A nanobody against pyridoxine 5'-phosphate synthase

The target was pyridoxine 5'-phosphate synthase from Terasakiella pusilla: MTALSININKIALLRNQRENDVIDLADYAVQALEAGADGITVHPRPDERHVRFDDLSVLAEVIKTYRQKRSVELNVEGYPSEAFLEHVLKIAPDQVTLVPDPPEAKTSEFGWNVAQNAAFLTEVIGRLKAHGCRVSLFLDPDSSQLSPAAEVGADCVELHTGDFAQAYVQGRAQDEVHRYVQVALLARSYGLKVNAGHDLNKSNLKFLTSHIPWLHEVSIGHALIADCLSMGMVNCVRAYKGKMRRSMIQAAKSA

The starting nanobody, numbered sequentially rather than by an antibody scheme, was: QVQLQESGGGLVQAGGSLRLSCAASGTISSIGIMGWYRQAPGKERELVAGILSNGFTAYADSVKGRFTISRDNAKNTVYLQMNSLKPEDTAVYYCAVEWFPPENPGEVYKYWGQGTQVTVSS

Computed backbone of the complex, before any changes:
């Protein structure tokens, strides 16, 4: 069903605040996978403010080892600078999520204009796929970029769910989710798998997945890590997986 | 098991209209997505329009504003109203149903109709 990828950037951020061994990033990745997470997501930036490039090989080994038990994936996000590509092609993660914001940006706030970047993205995606990576493009929930995304050779799109998360808090989730449903349906017609990420939490995740049952993967970071402060990683991951399972049952009943 | 019966295809001149129907037999109260796909000669099958059980719709960009999908739950029937038809709309049109059973997470049942030919002459 919909895969759950745990974005552990915030754990790496906390680890970087002290020069000691109290926080072991790999151990938290293992805990997430043991609890039923389908993958790990990281976004290494050049300043290494949270995930560092050296973390990539450690996490790739965690994934490789755990894959002996069940199917799990490493997803690496970033702007496709040559420096980023050097690290990623060496590691060959299962998925690479390309974002349009320059490396100095603090967060990813909007999706690609794929049409304006078609030649560049075609070349980058070709290199990544030749090394066995599945490629996802970060998009705003706008159908105009779907045909260009397929044409440049993307395997997936990741929809920016920030507007949905805001609408959910404001009591407008039903209207806003319709926009995401339309884009996600159309993505299937172009042969694109649909991922989602940004500001997802236990409550809005259940709502989103009940309306888009074909959603391929969600990547959840900040809210999930904050919940872990109260619940611990294992209980937290199980709670999120439980919300996704119950959303499918609820979707069937509304029919 | 779901069985699908399409009707309403044919030959029409550019600028004309057709209405496709797809009647579903079997249990449809749990049917998640009903839709229309099309396949032109030498091309891959593509989604034209989809409709969820809650009434949400989506359209391919090439047909948006010209085609309307609708659903009659009492008759277990989905319709595709096709207006302002163009020669590039010429294809075999297929009805499809996708079902996501709650007891078997990860299973997707997909059922296809036999197809109905739509030909738009210039």
């Amino acid at each position: 069903m919909t895969a759950l990828s745990i974005n552990i950037n915030k754990i790496a951020l906390l680890r970087n605040q002290r020069e000691n061994d109290v926080i072991d990033l790999a151990d938290y990745a293992v805990q997430a996978l043991e609890a039923g997470a389908d993958g790990i997501t990281v976004h290494p930036r050049p300043d290494e403010r949270h995930v560092r490039f050296d973390d990539l090989s450690v996490l790739a080994e965690v994934i490789k080892t755990y894959r002996q038990k069940r199917s799990v994936e490493l997803n690496v996000e970033g702007y496709p600078s040559e420096a980023f590509l050097e690290h990623v092609l060496k590691i060959a993660p299962d998925q690479v999520t390309l974002v349009p914001d320059p490396p100095e940006a603090k967060t990813s706030e909007f999706g690609w204009n794929v049409a304006q970047n078609a030649a560049f993205l075609t070349e980058v995606i070709g290199r990544l796929k030749a090394h066995g990576c599945r490629v996802s493009l970060f998009l705003d929930p706008d159908s105009s970029q779907l045909s260009p995304a397929a044409e440049v050779g993307a395997d997936c799109v990741e929809l920016h769910t920030g507007d949905f998360a805001q609408a959910y808090v404001q009591g407008r989730a039903q209207d806003e989710v319709h926009r995401y449903v339309q884009v996600a349906l159309l993505a299937r017609s172009y042969g694109l798998k649909v991922n989602a990420g940004h500001d997802l939490n236990k409550s809005n995740l259940k709502f989103l997945t009940s309306h888009i049952p074909w959603l391929h993967e969600v990547s959840i970071g900040h809210a999930l890590i904050a919940d872990c402060l109260s619940m611990g990683m294992v209980n937290c991951v199980r709670a999120y997986k439980g919300k996704m399972r119950r959303s499918m049952i609820q979707a069937a009943k509304s029919a | 098991q779901v069985q699908l019966q399409e009707s309403g295809g044919g030959l029409v001149q550019a600028g004309g209209s057709l209405r496709l129907s797809c009647a579903a037999s079997g249990t449809i109260s749990s049917i998640g997505i009903m839709g229309w796909y099309r396949q032109a000669p030498g091309k891959e099958r593509e989604l034209v329009a989809g409709i969820l059980s809650n009434g949400f719709t989506a359209y391919a960009d090439s047909v948006k504003g010209r085609f309307t999908i609708s659903r009659d739950n009492a008759k277990n029937t989905v319709y595709l109203q096709m207006n302002s038809l163009k020669p590039e709309d010429t294809a075999v049109y297929y009805c499809a149903v996708e079902w996501f059973p709650p007891e078997n997470p990860g299973e997707v049942y997909k059922y296809w109709g036999q197809g109905t030919q739509v030909t738009v002459s210039s």

All structures and effects on binding described here were computed, and none was measured.

The first variant, L52E+F56V, reduced predicted binding relative to the starting design. Both mutations lay in CDR2, where one replaced a hydrophobic side chain with an acid and the other shrank an aromatic ring to a small branched group. Neither design could be placed reliably on the target, so no particular contact explained the difference. The starting design remained the parent.

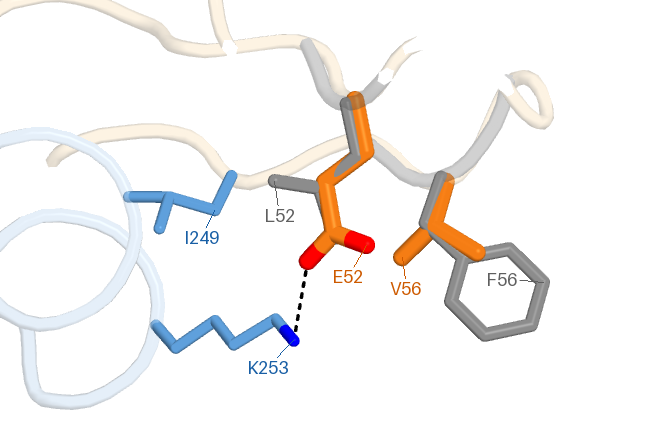
L52E+F56V near target Ile249 and Lys253, with the parent laid onto the variant's pose, old side chains in gray, new ones in orange and target residues in blue. In every panel, a dashed line is a polar contact in that particular model; the text follows the consensus of the predictions, so the two can differ.

With S29D+A58L, the modelled interface deteriorated. The pair added a negative charge to CDR1 and bulk to CDR2. The binder's position was again uncertain both before and after, leaving the cause open, and neither mutation was kept.

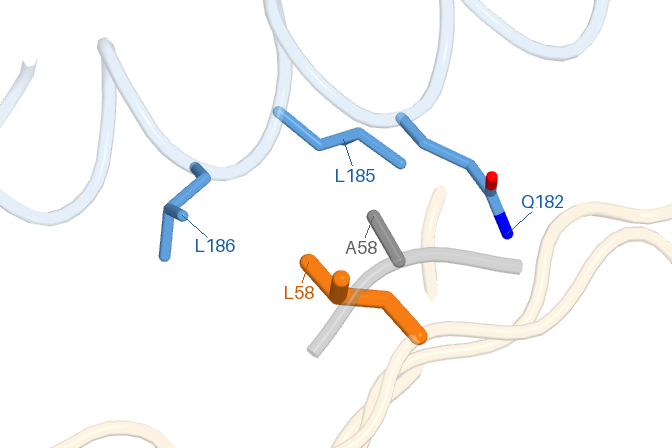
A58L with target Gln182, Leu185 and Leu186.

E98D, in CDR3, improved predicted binding. The binder now took up a well-defined pose, in which Asp98 formed a salt bridge with Arg188 on a target helix. Glutamate and aspartate carry the same charge and differ by one methylene group, so the gain probably came from geometry: the shorter side chain may have held its carboxylate where the arginine could meet it while the surrounding surfaces fitted together. This variant became the parent.

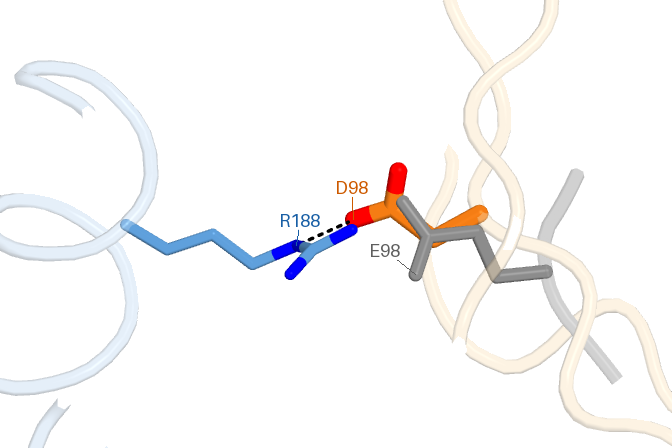
E98D with target Arg188.

Predicted binding was essentially unchanged by S53E+T57V+P102V. In CDR2, Ser53 had made a hydrogen bond to the backbone of target Ser254, whereas Glu53 only grazed Ser254 and Ala255. Val57 preserved the hydrogen bond that Thr57 had made to target Gln182, as expected for a bond made through the binder's backbone. In CDR3, Val102 rested against target Ala252, which the proline had only brushed. The lost bond and the added packing may have offset each other, or both may have mattered little. The parent was retained.

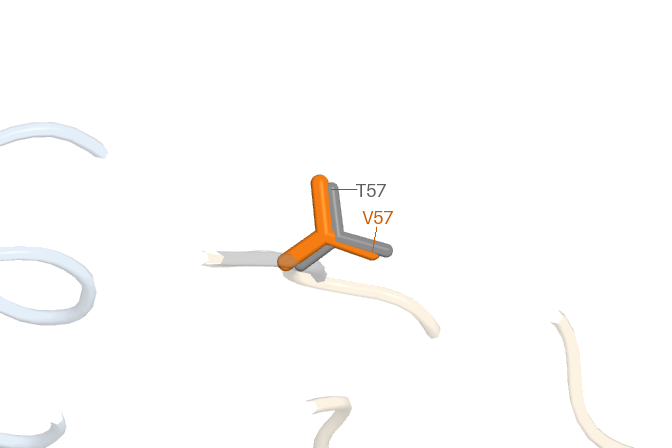
T57V, with no target residue near enough to be drawn.

D98H reduced predicted binding sharply. The salt bridge from CDR3 to target Arg188 disappeared, and with it the defined pose. Histidine is bulkier than aspartate and mostly neutral, which makes it a poor substitute for a carboxylate facing an arginine. Because this mutation stood alone, it showed how heavily the modelled complex depended on Asp98, which stayed in place.

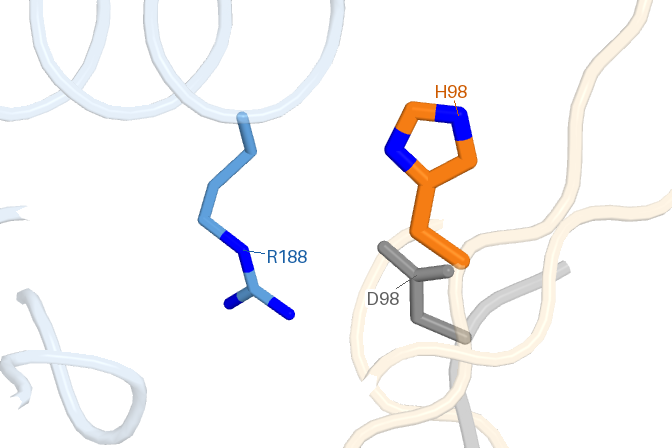
D98H with target Arg188.

The modelled interface also deteriorated greatly with S53T+F56Q+D98W. In the parent, Ser53 bonded to the backbone of target Ser254, Phe56 lay against the helical residues His178, Val181 and His211, and Asp98 paired with Arg188. The variant had no dependable pose. Tryptophan could not supply the negative charge, and by analogy with D98H that alone might have accounted for the result. Exchanging the ring of Phe56 for a polar amide may have added to the loss, but the effects could not be separated. All three mutations were discarded.

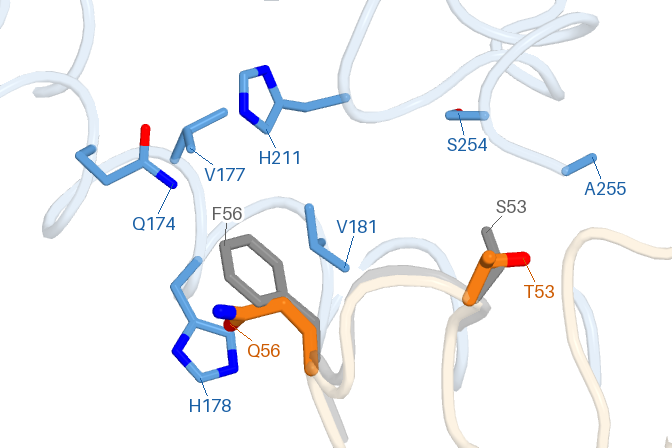
S53T and F56Q, with the variant laid onto the parent's pose, near target Gln174, Val177, His178, Val181, His211, Ser254 and Ala255.

I31V+D98E reduced predicted binding and was not carried forward. Ile31 in CDR1 had made only glancing contact with target Ala255, while Asp98 had provided the salt bridge to Arg188. Restoring glutamate preserved the charge, yet the pose became uncertain, as it had been in the starting design. This supported the inference that side-chain length mattered at position 98, although the smaller valine at 31 may have contributed.

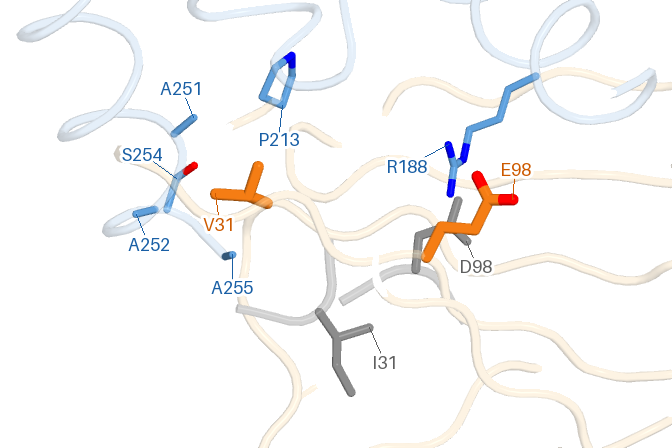
I31V+D98E, with the variant laid onto the parent's pose, near target Arg188, Pro213, Ala251, Ala252, Ser254 and Ala255.

A large fall in predicted binding followed F100L+N104D+G106D, all in CDR3. Phe100 had been seated against Pro213 and Trp214 in a target loop, Asn104 had had no consistent partner, and Gly106 had just reached target Met1. The variant could not be positioned with confidence. It had lost an aromatic ring, gained two closely spaced negative charges and given up the backbone freedom of a glycine. Any of these could have disturbed the loop, and the parent was kept.

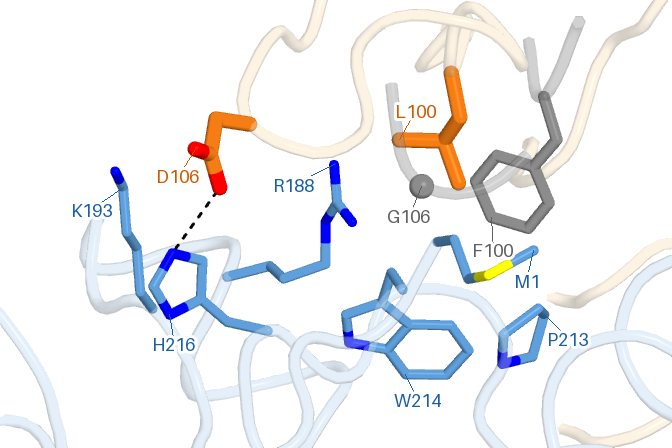
F100L and G106D with target Met1, Arg188, Lys193, Pro213, Trp214 and His216.

G32N+G50T improved predicted binding greatly. The new side chains themselves did little at the interface. Asn32 in CDR1 had no lasting target contact, where the glycine had skimmed Ala255, and Thr50 in CDR2 gained only light contact with target Leu185 and Ser189. The clearer change was at neighbouring Ile31, which now nestled against target Pro213, Ala251 and Ala252, while binder Ala58 lost its packing against Gln182. Replacing flexible glycines may have steadied the loops and presented Ile31 to a nonpolar patch that suited it. Neither mutation was tested alone, and both passed into the new parent.

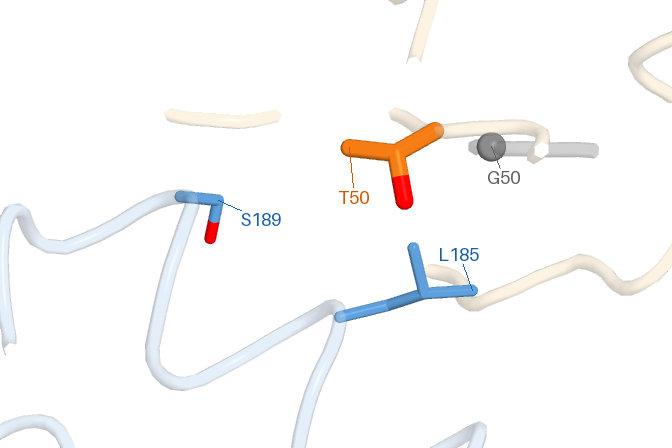
G50T with target Leu185 and Ser189.

With I33L+F100N, predicted binding dropped steeply. Ile33 in CDR1 had pressed against target Leu185 and Trp214, and Phe100 in CDR3 against Arg188, Pro213 and Trp214, so both mutations altered the packing around the same tryptophan. No reliable pose remained. A small polar asparagine was probably ill suited to this largely hydrophobic surface, and leucine, though as nonpolar as isoleucine, branches differently and may have fitted less well. The pair was dropped.

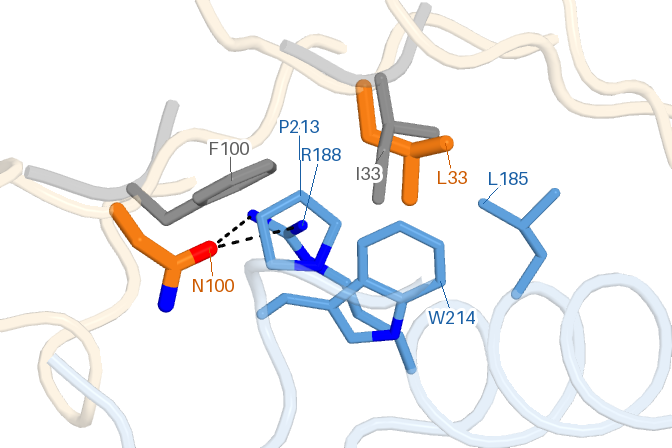
I33L+F100N with target Leu185, Arg188, Pro213 and Trp214.

D98E+W99D+K110M, confined to CDR3, made the modelled interface much worse. Asp98 had both lain against target Arg188 and formed the salt bridge with it. Trp99 had touched that arginine lightly, and Lys110 had grazed Arg188 and Ser189. The variant lacked a settled pose even though it offered more negative charge near the arginine. Correct placement of the carboxylate therefore seemed more important than net charge, though the other two mutations could have shared the blame with D98E. The parent stood.

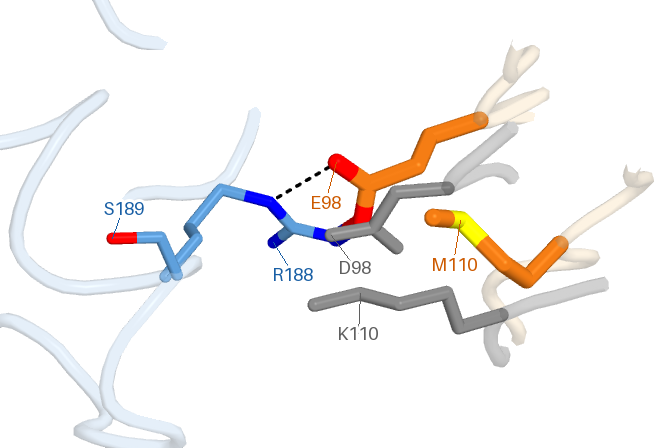
D98E and K110M with target Arg188 and Ser189.

W99L+F100L, also in CDR3, improved predicted binding. Leu99 gave up the tryptophan's marginal contact with target Arg188. Leu100 stayed against target Trp214 but no longer packed against Arg188 and Pro213 as the phenylalanine had. In CDR2, Thr50 settled more firmly on target Leu185, while Leu52 lost its packing there. These contacts did not readily explain the gain, although smaller side chains may have eased crowding in the loop. The result did show that position 100 need not be aromatic. It also suggested that the earlier loss with F100L+N104D+G106D owed more to the aspartates, or to the different parent, than to leucine itself. Both leucines were carried forward.

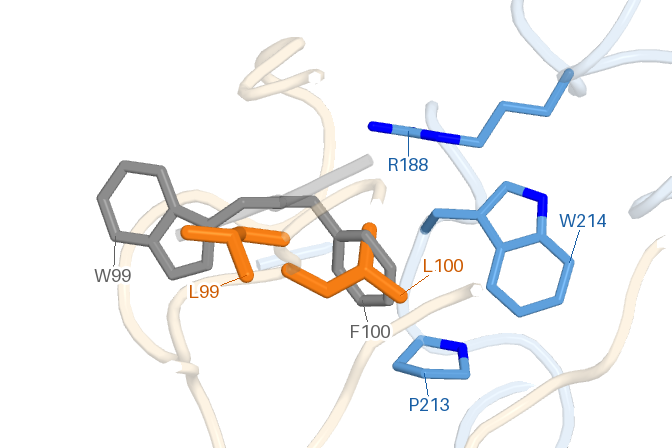
W99L+F100L with target Arg188, Pro213 and Trp214.

The modelled interface improved with N54S+G106S+Y109N. In CDR3, Gly106 had had no steady partner in this parent, but Ser106 lay against His216 in a target loop and formed a hydrogen bond with it. Adjacent Glu107 gained a salt bridge to Lys193 on a target strand. Asn109 lightly touched Arg188, where the tyrosine had made no regular contact. In CDR2, Ser54 lost the asparagine's faint contact with target Ser254, and Leu52 regained its packing against Leu185. A small, neutral hydroxyl group plausibly suited the histidine and helped align the loop, but the credit belonged to the three mutations together. This variant became the parent.

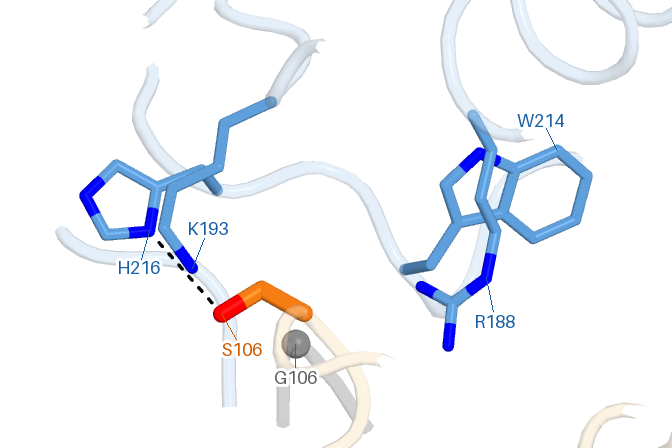
G106S with target Arg188, Lys193, Trp214 and His216.

S30H+L52K reduced predicted binding severely. Ser30 in CDR1 had been at the margin, just touching target Ala252 and Ala255, whereas Leu52 in CDR2 had sat against Leu185 and Trp214. The variant had no well-determined pose. Forcing a charged lysine onto that hydrophobic surface was the likelier cause, consistent with the earlier loss when glutamate occupied position 52. Neither charge was tested alone, however, and the larger histidine at 30 may also have interfered. The parent was retained.

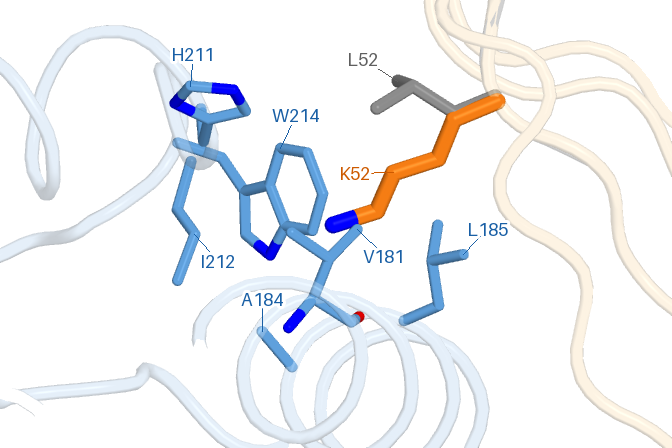
L52K, with the variant laid onto the parent's pose, near target Val181, Ala184, Leu185, His211, Ile212 and Trp214.

The best design overall carried G32N+G50T+N54S+E98D+W99L+F100L+G106S+Y109N. Its predicted binding was far better than that of the starting design, and its interface was modelled with confidence.

Its sequence was: QVQLQESGGGLVQAGGSLRLSCAASGTISSINIMGWYRQAPGKERELVATILSSGFTAYADSVKGRFTISRDNAKNTVYLQMNSLKPEDTAVYYCAVDLLPPENPSEVNKYWGQGTQVTVSS

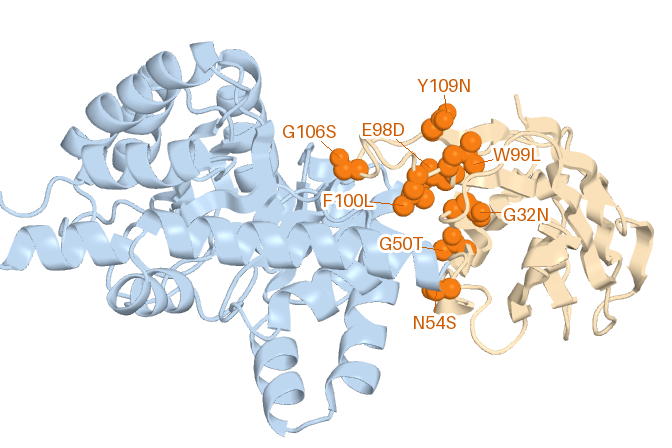
The whole final complex, with the target in pale blue, the binder in pale orange and the side chains that differ from the start as orange spheres.

The predictions favored a binder that engaged target Arg188 precisely. The best-supported requirement was aspartate at binder position 98, since every design with glutamate, histidine or tryptophan there fared worse than its Asp98 counterpart. In the best design, Leu100 and Val108 also lay against this arginine, and the backbones of Pro105 and Glu107 formed hydrogen bonds with it. Nearby, the models favored a small hydroxyl side chain at 106 for target His216 and an acid at 107 for Lys193.

Much of the remaining interface called for nonpolar side chains. Binder Ile33 and Leu52 covered target Leu185 and Trp214, with Leu100 also meeting the tryptophan. Ile31 fitted against Pro213 and the C-terminal alanines, and Phe56 against His178, Val181 and His211. The small Ala58 lay on Gln182, Leu185 and Leu186, beside the backbone hydrogen bond from Thr57 to Gln182, and framework Leu47 rested on Ser189. Asparagine at 32 and threonine at 50 were favored as a pair over glycines, perhaps for shaping the loops. On the less certain evidence of combined mutations, the predictions argued against a charge at 52, polar residues at 56 or 100, and extra aspartates in CDR3.